A binder for this site has to satisfy several kinds of chemistry at once: a strand whose backbone offers hydrogen bonds, patches of nonpolar side chains, and charged groups of both signs. The site belongs to an NB-ARC domain-containing protein from grapevine, Vitis vinifera, and the binder is a 64-residue miniprotein. All structures and binding effects here are predictions from modelled interfaces, not measurements.

Target sequence: MLQTPFTVGLNGSKIIVTTRSDKVASVMRSVHIHHLGQLSFEDCWSLFAKHAFENGDSSLHPELEEIGKGIVKKCKGLPLAAKTLGGALYSELRVKEWEFVLNSETWDLPNDEILPALRLSYSFLPSHLKRCFAYCSIFPKDYEFEKEILILLWMAEGFLQQFENKKTMEEVGDGYFYDLLSRSFFQKSNSHKSYFWDKGWRVEEAFAHWWKSCHSRAAECG

Starting binder: RSREEMYEKAYTAVMNFLFMVFPNTEWDMYNWEDFYNEDGRKVFAFYFENEDGDEIEVEYEFAQ

The predicted pose of the binder on its target:
Amino acid sequence: MLQTPFTVGLNGSKIIVTTRSDKVASVMRSVHIHHLGQLSFEDCWSLFAKHAFENGDSSLHPELEEIGKGIVKKCKGLPLAAKTLGGALYSELRVKEWEFVLNSETWDLPNDEILPALRLSYSFLPSHLKRCFAYCSIFPKDYEFEKEILILLWMAEGFLQQFENKKTMEEVGDGYFYDLLSRSFFQKSNSHKSYFWDKGWRVEEAFAHWWKSCHSRAAECG
Amino acid sequence: RSREEMYEKAYTAVMNFLFMVFPNTEWDMYNWEDFYNEDGRKVFAFYFENEDGDEIEVEYEFAQ
């Protein structure tokens, strides 16, 4: 069986894929990846929509679809930008909130290509989630945490709000955690092989880097 | 730049790539290795298998 090598470039770096599987090779032949870490508009839109709309289906929201495609153009083919903004807008159906992201002056800053998306995603967070995520800045780079421990830490800091007296503090914390997860602020640790959802979590790589190496934390954005 | 830092960068890029290209597939890494290629560039090769037994080798080649 012949191996089918595929090469994708990224700013001088390369990804090279080899497979003996006809199914895998078929997928690789249909992929429109021109550069490692940069996608065609269509692929970037697909990634954004996957994270922004339930089941990735934008067809029920044509106004949001139009605005979202504008946002994706601002992402300039960067997968992480599309992913983080799609996640940040998940379950947001108000057109004005999507327009706020599209029309932000942050896109016009002459900085790192990914920084506007990260800054906007963080700025878009409700204040209670922003506080909870900002707390995670105390973690070392690549620190793995357990969901239940993080919730207990948030509880100890007084970050959990019981506006609806029907939920325990643990349930409120779960809600906050999964809201941040759905917005792509957390990821599973790459060193774990199991799917224990309450273990092996870390701050998403780009945000972790942004917080440790950049002075533009979101204090002024928010 | 340590070998561990390069591994982390390579692995993260590879997993993001697999997520992008195979969004509905769970890939289990069963091996990896690192080496320098003919151009003297550092390479990390990762070996994955999915539930159906399909295999994929993904190499990340550093620029310098």

In the starting model, the binder's third strand pairs with target K14, I16 and T18, while its first helix and the following loop lie against nonpolar side chains. Each design makes substitutions in the reference, the best binder so far.

The first design, E4->D/E8->M, changes two helix glutamates that have no steady contact with the target. According to the prediction, the pair makes the binder better at holding the target. D4 now rests against target S213, and M8 against target A206 and H209. Methionine plausibly suits this surface better than a carboxylate, though neither substitution is tested alone. This design becomes the reference.

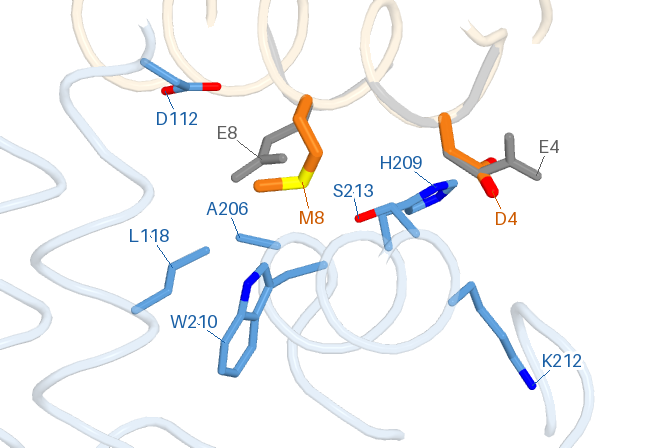
E8->M and E4->D near target A206, H209 and S213, with old side chains in gray, new ones in orange and target residues in blue. Here and below, any dashes link polar atoms that lie close in one sampled model; the text follows the consensus of the predictions, so the two can differ.

Next comes E5->M/Y7->F/I56->L/E59->D. In the helix, E5 grazes target R217, and Y7 hydrogen-bonds to target E205 and lies against H209. In the third strand, I56 touches target V17 and V24, and E59 pairs with the backbone of target I16. Carrying these, the binder probably binds much as the reference does, so they are dropped. M5 reaches target L115, but F7 loses the hydrogen bond and L56 loses target V17, so gains and losses may cancel.

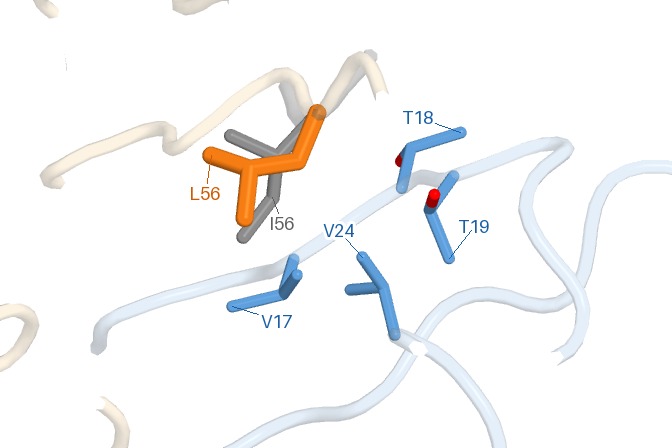
I56->L beside target V17 and V24.

In F22->L/R41->L/E57->R/F62->L, the loop residue F22 starts against target V24, V27 and M28. R41 sits near the like charge of target K14, E57 pairs with and leans on target T18, and F62 skims target S13. Predicted binding worsens. L22 no longer reaches target M28, R57 keeps only the backbone pairing, and binder I56 loses target V17. The thinner packing may outweigh any relief from charge repulsion.

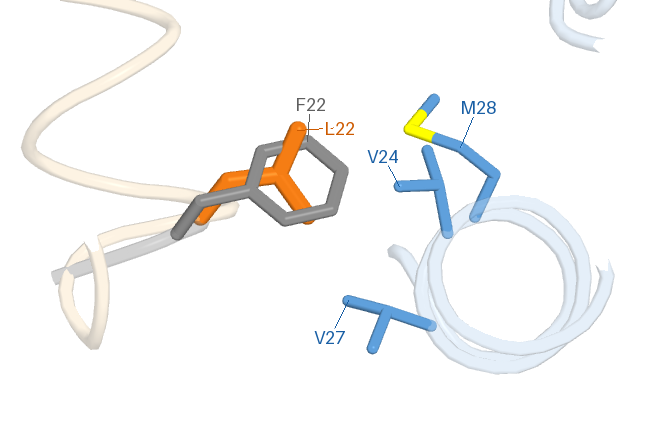
F22->L with target V24, V27 and M28.

E5->K/A63->L alters a helix residue that only brushes target R217 and a tail residue resting on target G12. The prediction leaves the binder no better or worse at holding the target. K5 hardly meets target D112, while L63 adds a backbone hydrogen bond to target G12 and spreads over S13 and K14. Extra contact at the tail evidently need not help, and the reference stays.

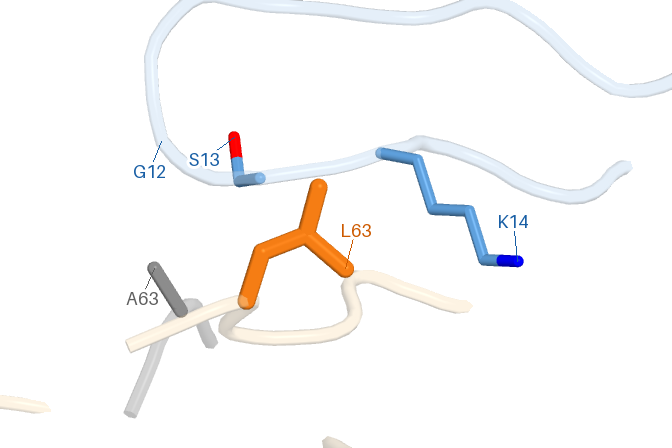
A63->L alongside target G12, S13 and K14.

Y7->K replaces the helix tyrosine that touches target E205 and H209. With it, the binder is probably no different in strength from the reference. K7 forms a salt bridge with target E205, and binder D4 gains one with target K141, but the ring's packing and binder M15's contact with target L80 disappear. It looks like an even trade and is not kept.

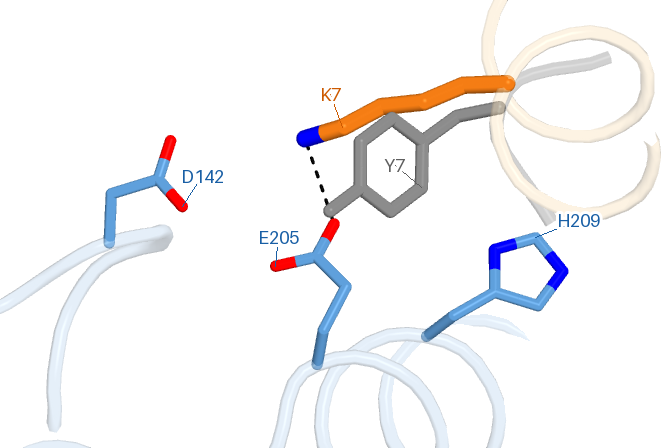
Y7->K near target D142, E205 and H209.

E5->D/D52->Q/I56->W/E59->L changes the marginal E5, the loop aspartate that forms a salt bridge with target K23, and the strand residues facing target V17, V24 and I16. Binding is predicted to worsen. No reliable pose emerges, so there are no new contacts to read. Losing the salt bridge or crowding tryptophan into an isoleucine's space could each be responsible.

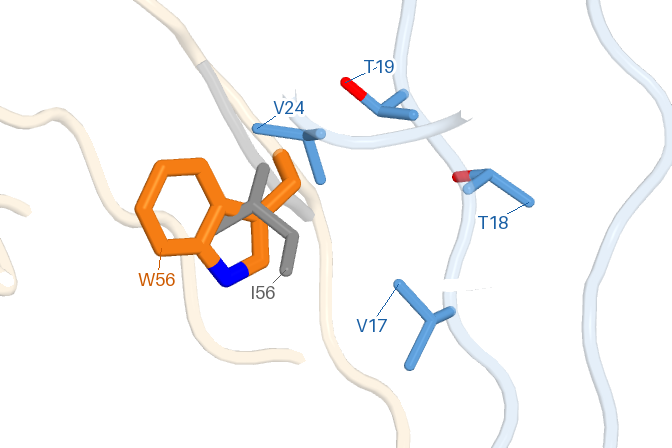
I56->W with target V17, T19 and V24.

Y60->N shortens a third-strand residue that hydrogen-bonds to and lies against target S13. According to the prediction, the binder holds the target about as well as before. N60 touches target I15 instead, suggesting that the tyrosine is dispensable. The reference is unchanged.

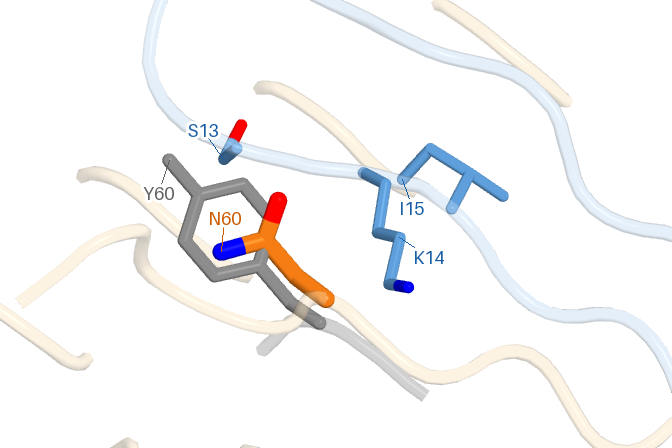
Y60->N beside target S13, K14 and I15.

Y7->F/F19->R/V21->I/E49->D involves three helix positions: Y7 at target E205 and H209, F19 on target P79, and V21 on target V31. In the second strand, E49 hydrogen-bonds to target S191. Carrying these, the binder is probably weaker than the reference. The pose shifts, and although I21 adds target I33, F7, R19 and D49 have no steady partners. A charge at the nonpolar contact of position 19 is one plausible cause.

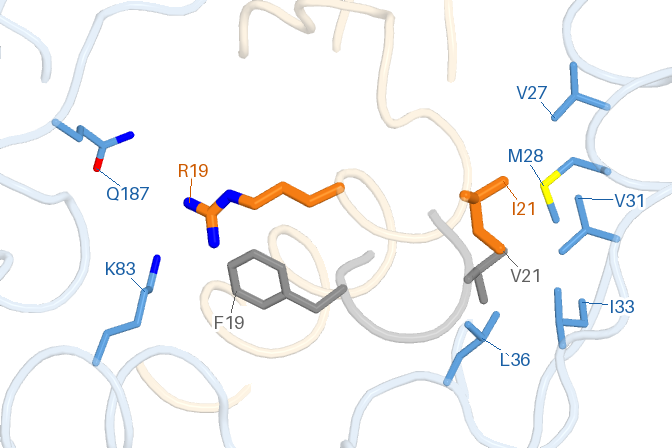
V21->I and F19->R, with target residues including V31, I33 and K83.

E59->K reverses the charge of a strand residue that meets target I16 through its backbone. Predicted binding holds, and the reference stays. K59 makes the same backbone pairing, which probably explains why the charge matters so little.

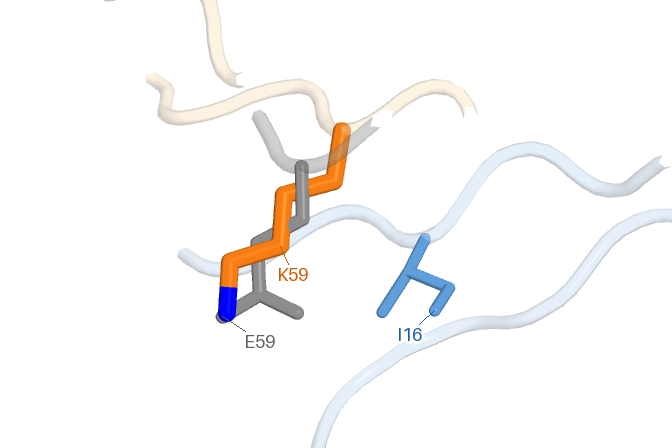
E59->K opposite target I16.

F19->L exchanges the helix phenylalanine on target P79 for a smaller, branched side chain. The prediction makes the binder far better at holding the target. L19 nestles against target P79, L80 and K83, and the backbone of binder P23 gains a hydrogen bond to target K50, although some contacts elsewhere lapse. Leucine seems to fit this spot better than a flat ring does. Here a single substitution earns the credit, and the design becomes the reference.

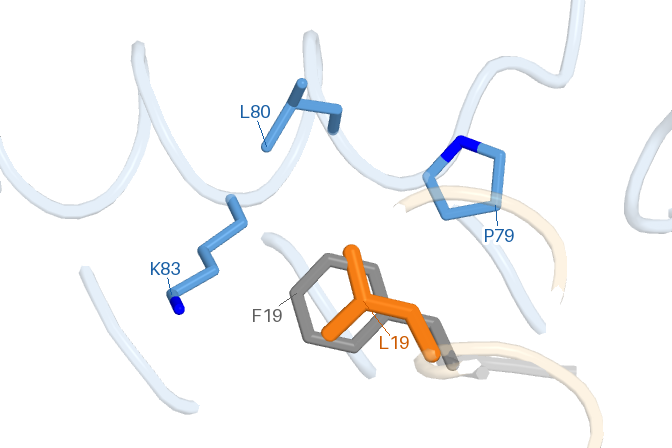
F19->L with target P79, L80 and K83.

In Y7->K/N24->D/F35->Y/E59->L, Y7 starts at target E205 and H209, the loop residue N24 grazes target K50, F35 in the first strand has no steady contact, and E59 pairs with target I16. Carrying these, the binder is probably stronger than the reference, and all are carried forward. K7 forms salt bridges with target D142 and E205, binder D4 forms one with target K141, and L59 adds side-chain contact with target I16. D24 and Y35 show little change. Better charge matching may contribute, but Y7->K was neutral alone in an earlier reference, so the gain belongs to the set.

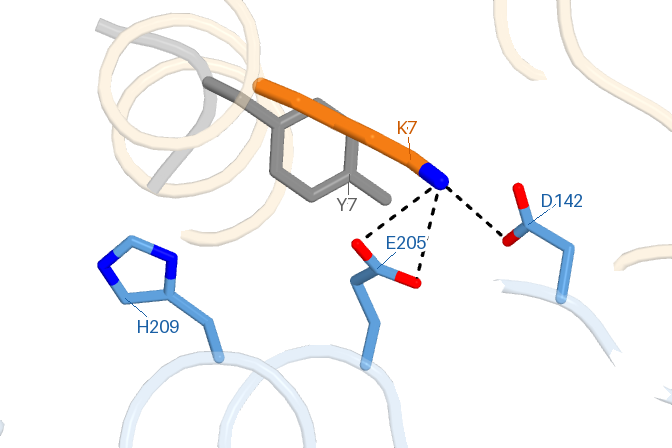
Y7->K among target D142, E205 and H209.

D4->E/M8->E/E57->D/L59->E changes the helix residues at target K141 and at A206 and H209, along with the strand residues at target T18 and I16. Predicted binding worsens sharply. E4 keeps the salt bridge and the strand stays paired, but E8 loses target A206, D57 loses a hydrogen bond to target T18, and E59 no longer leans on target I16. Binder R3 also approaches the like charge of target K141. Together with the first design, this hints that position 8 prefers a nonpolar side chain.

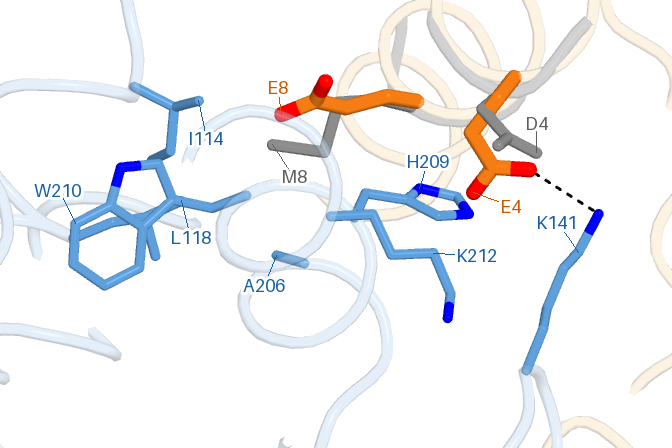
M8->E and D4->E near target K141, A206 and H209.

T12->V swaps a hydroxyl for a methyl group at a helix position that only just reaches target L80 and I114. According to the prediction, it makes the binder better at holding the target. V12 sits against both residues. Valine is about the size of threonine, so the gain likely comes from offering a nonpolar surface to nonpolar neighbors. This design becomes the reference.

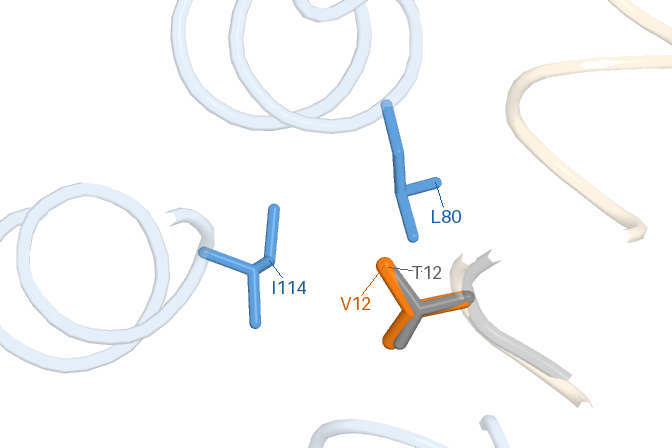
T12->V next to target L80 and I114.

N16->L/F17->M changes adjacent helix residues. N16 touches target P79 and hydrogen-bonds to the backbone of target L80, while F17 lies among target I15, V17, M28 and L36. Carrying both, the binder is probably much weaker than the reference. The model finds no dependable pose. Leucine's side chain cannot make that hydrogen bond and methionine may fill the ring's space poorly, but the two effects cannot be separated.

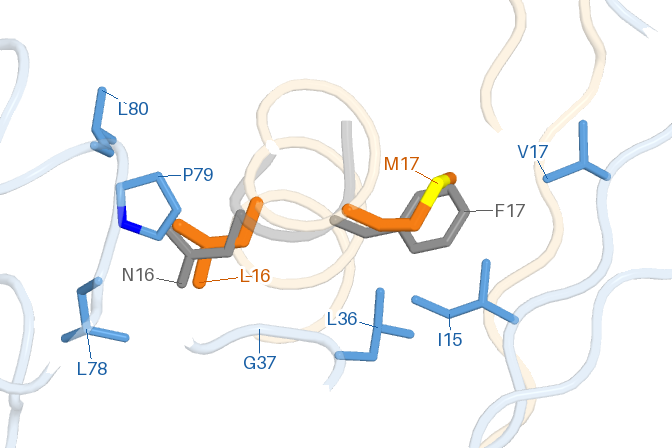
F17->M and N16->L with target I15, V17, L36, P79 and L80.

D28->N removes a charge from a first-strand residue lying against target K188. Computed binding holds, and the substitution is not kept. N28 makes the same contact, so it apparently does not depend on charge.

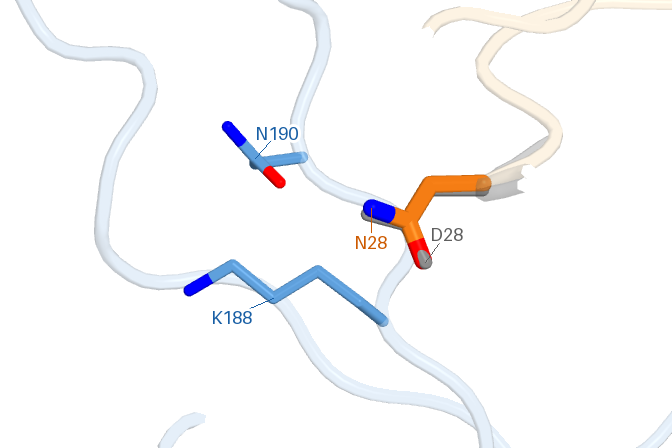
D28->N near target K188 and N190.

In K9->E/L19->K/M20->Q/W32->Y, K9 has no steady partner, L19 sits on target P79, L80 and K83, and M20 lies along target L36 through L39. W32, in the first strand, hydrogen-bonds to target D142. The prediction makes the binder far worse at holding the target. The pose moves, K19 and Y32 lose their contacts, and the salt bridges of binder D4 and K7 break. Q20 hydrogen-bonds to target Q38 but packs less widely. Making the helix's nonpolar face polar is a likely cause.

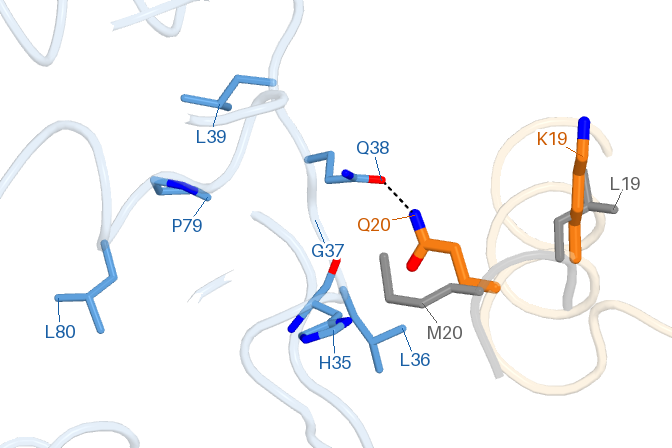
M20->Q and L19->K with target L36, Q38, L39, P79 and L80.

F22->V/E26->K/E49->F/E55->D alters F22 on target V24, V27 and M28, the loop residue E26 grazing target H51 and K83, and E49 grazing target K193. E55, in the third strand, forms a salt bridge with target K193 and a backbone hydrogen bond to target T19. Carrying these, the binder is probably much weaker than the reference. F49 finds target K188 and N190, but V22 loses target V24 and D55 loses the salt bridge. The shorter side chains may simply fall short of their partners.

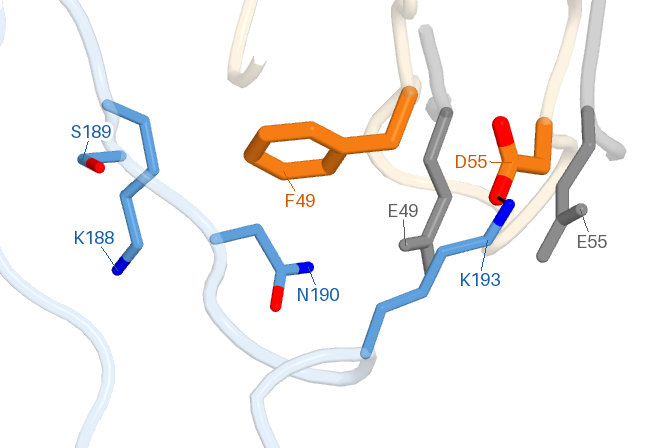
E55->D and E49->F near target K188, N190 and K193.

The best design overall is the one that introduced T12->V. It carries E4->D/Y7->K/E8->M/T12->V/F19->L/N24->D/F35->Y/E59->L, has a confidently modelled interface, and is predicted to bind far better than the starting binder.

Final binder: RSRDEMKMKAYVAVMNFLLMVFPDTEWDMYNWEDYYNEDGRKVFAFYFENEDGDEIEVLYEFAQ

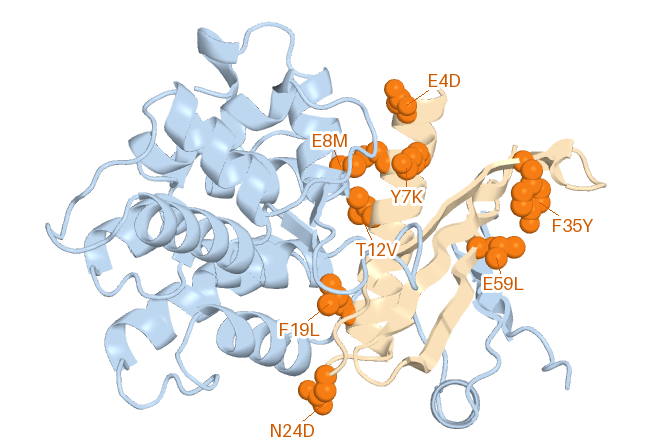
The whole final complex, with the target in pale blue, the binder in pale orange and side chains that differ from the start as orange spheres.

The predictions favor a binder whose first helix presents well-fitted nonpolar side chains. The clearest evidence is for leucine at 19, against target P79, L80 and K83, and valine at 12, against target L80 and I114. Grouped substitutions also support methionine at 8 and keeping N16, F17, M20 and F22. The third strand should stay paired with target K14, I16 and T18, with I56 over target V17 and V24, while positions 59, 60 and 63 tolerate variety.

Around that core, the favored design matches charges: binder D4 with target K141, K7 with target D142 and E205, D24 with target K50, D52 and D54 with target K23, and E55 with target K193. A new salt bridge alone does not guarantee a predicted gain. The changes to avoid, all seen only in combination, are charged or polar side chains at 8, 19 and 20, smaller ones at 22, a bulky one at 56, and the loss of the polar contacts made by N16, D52 and E55.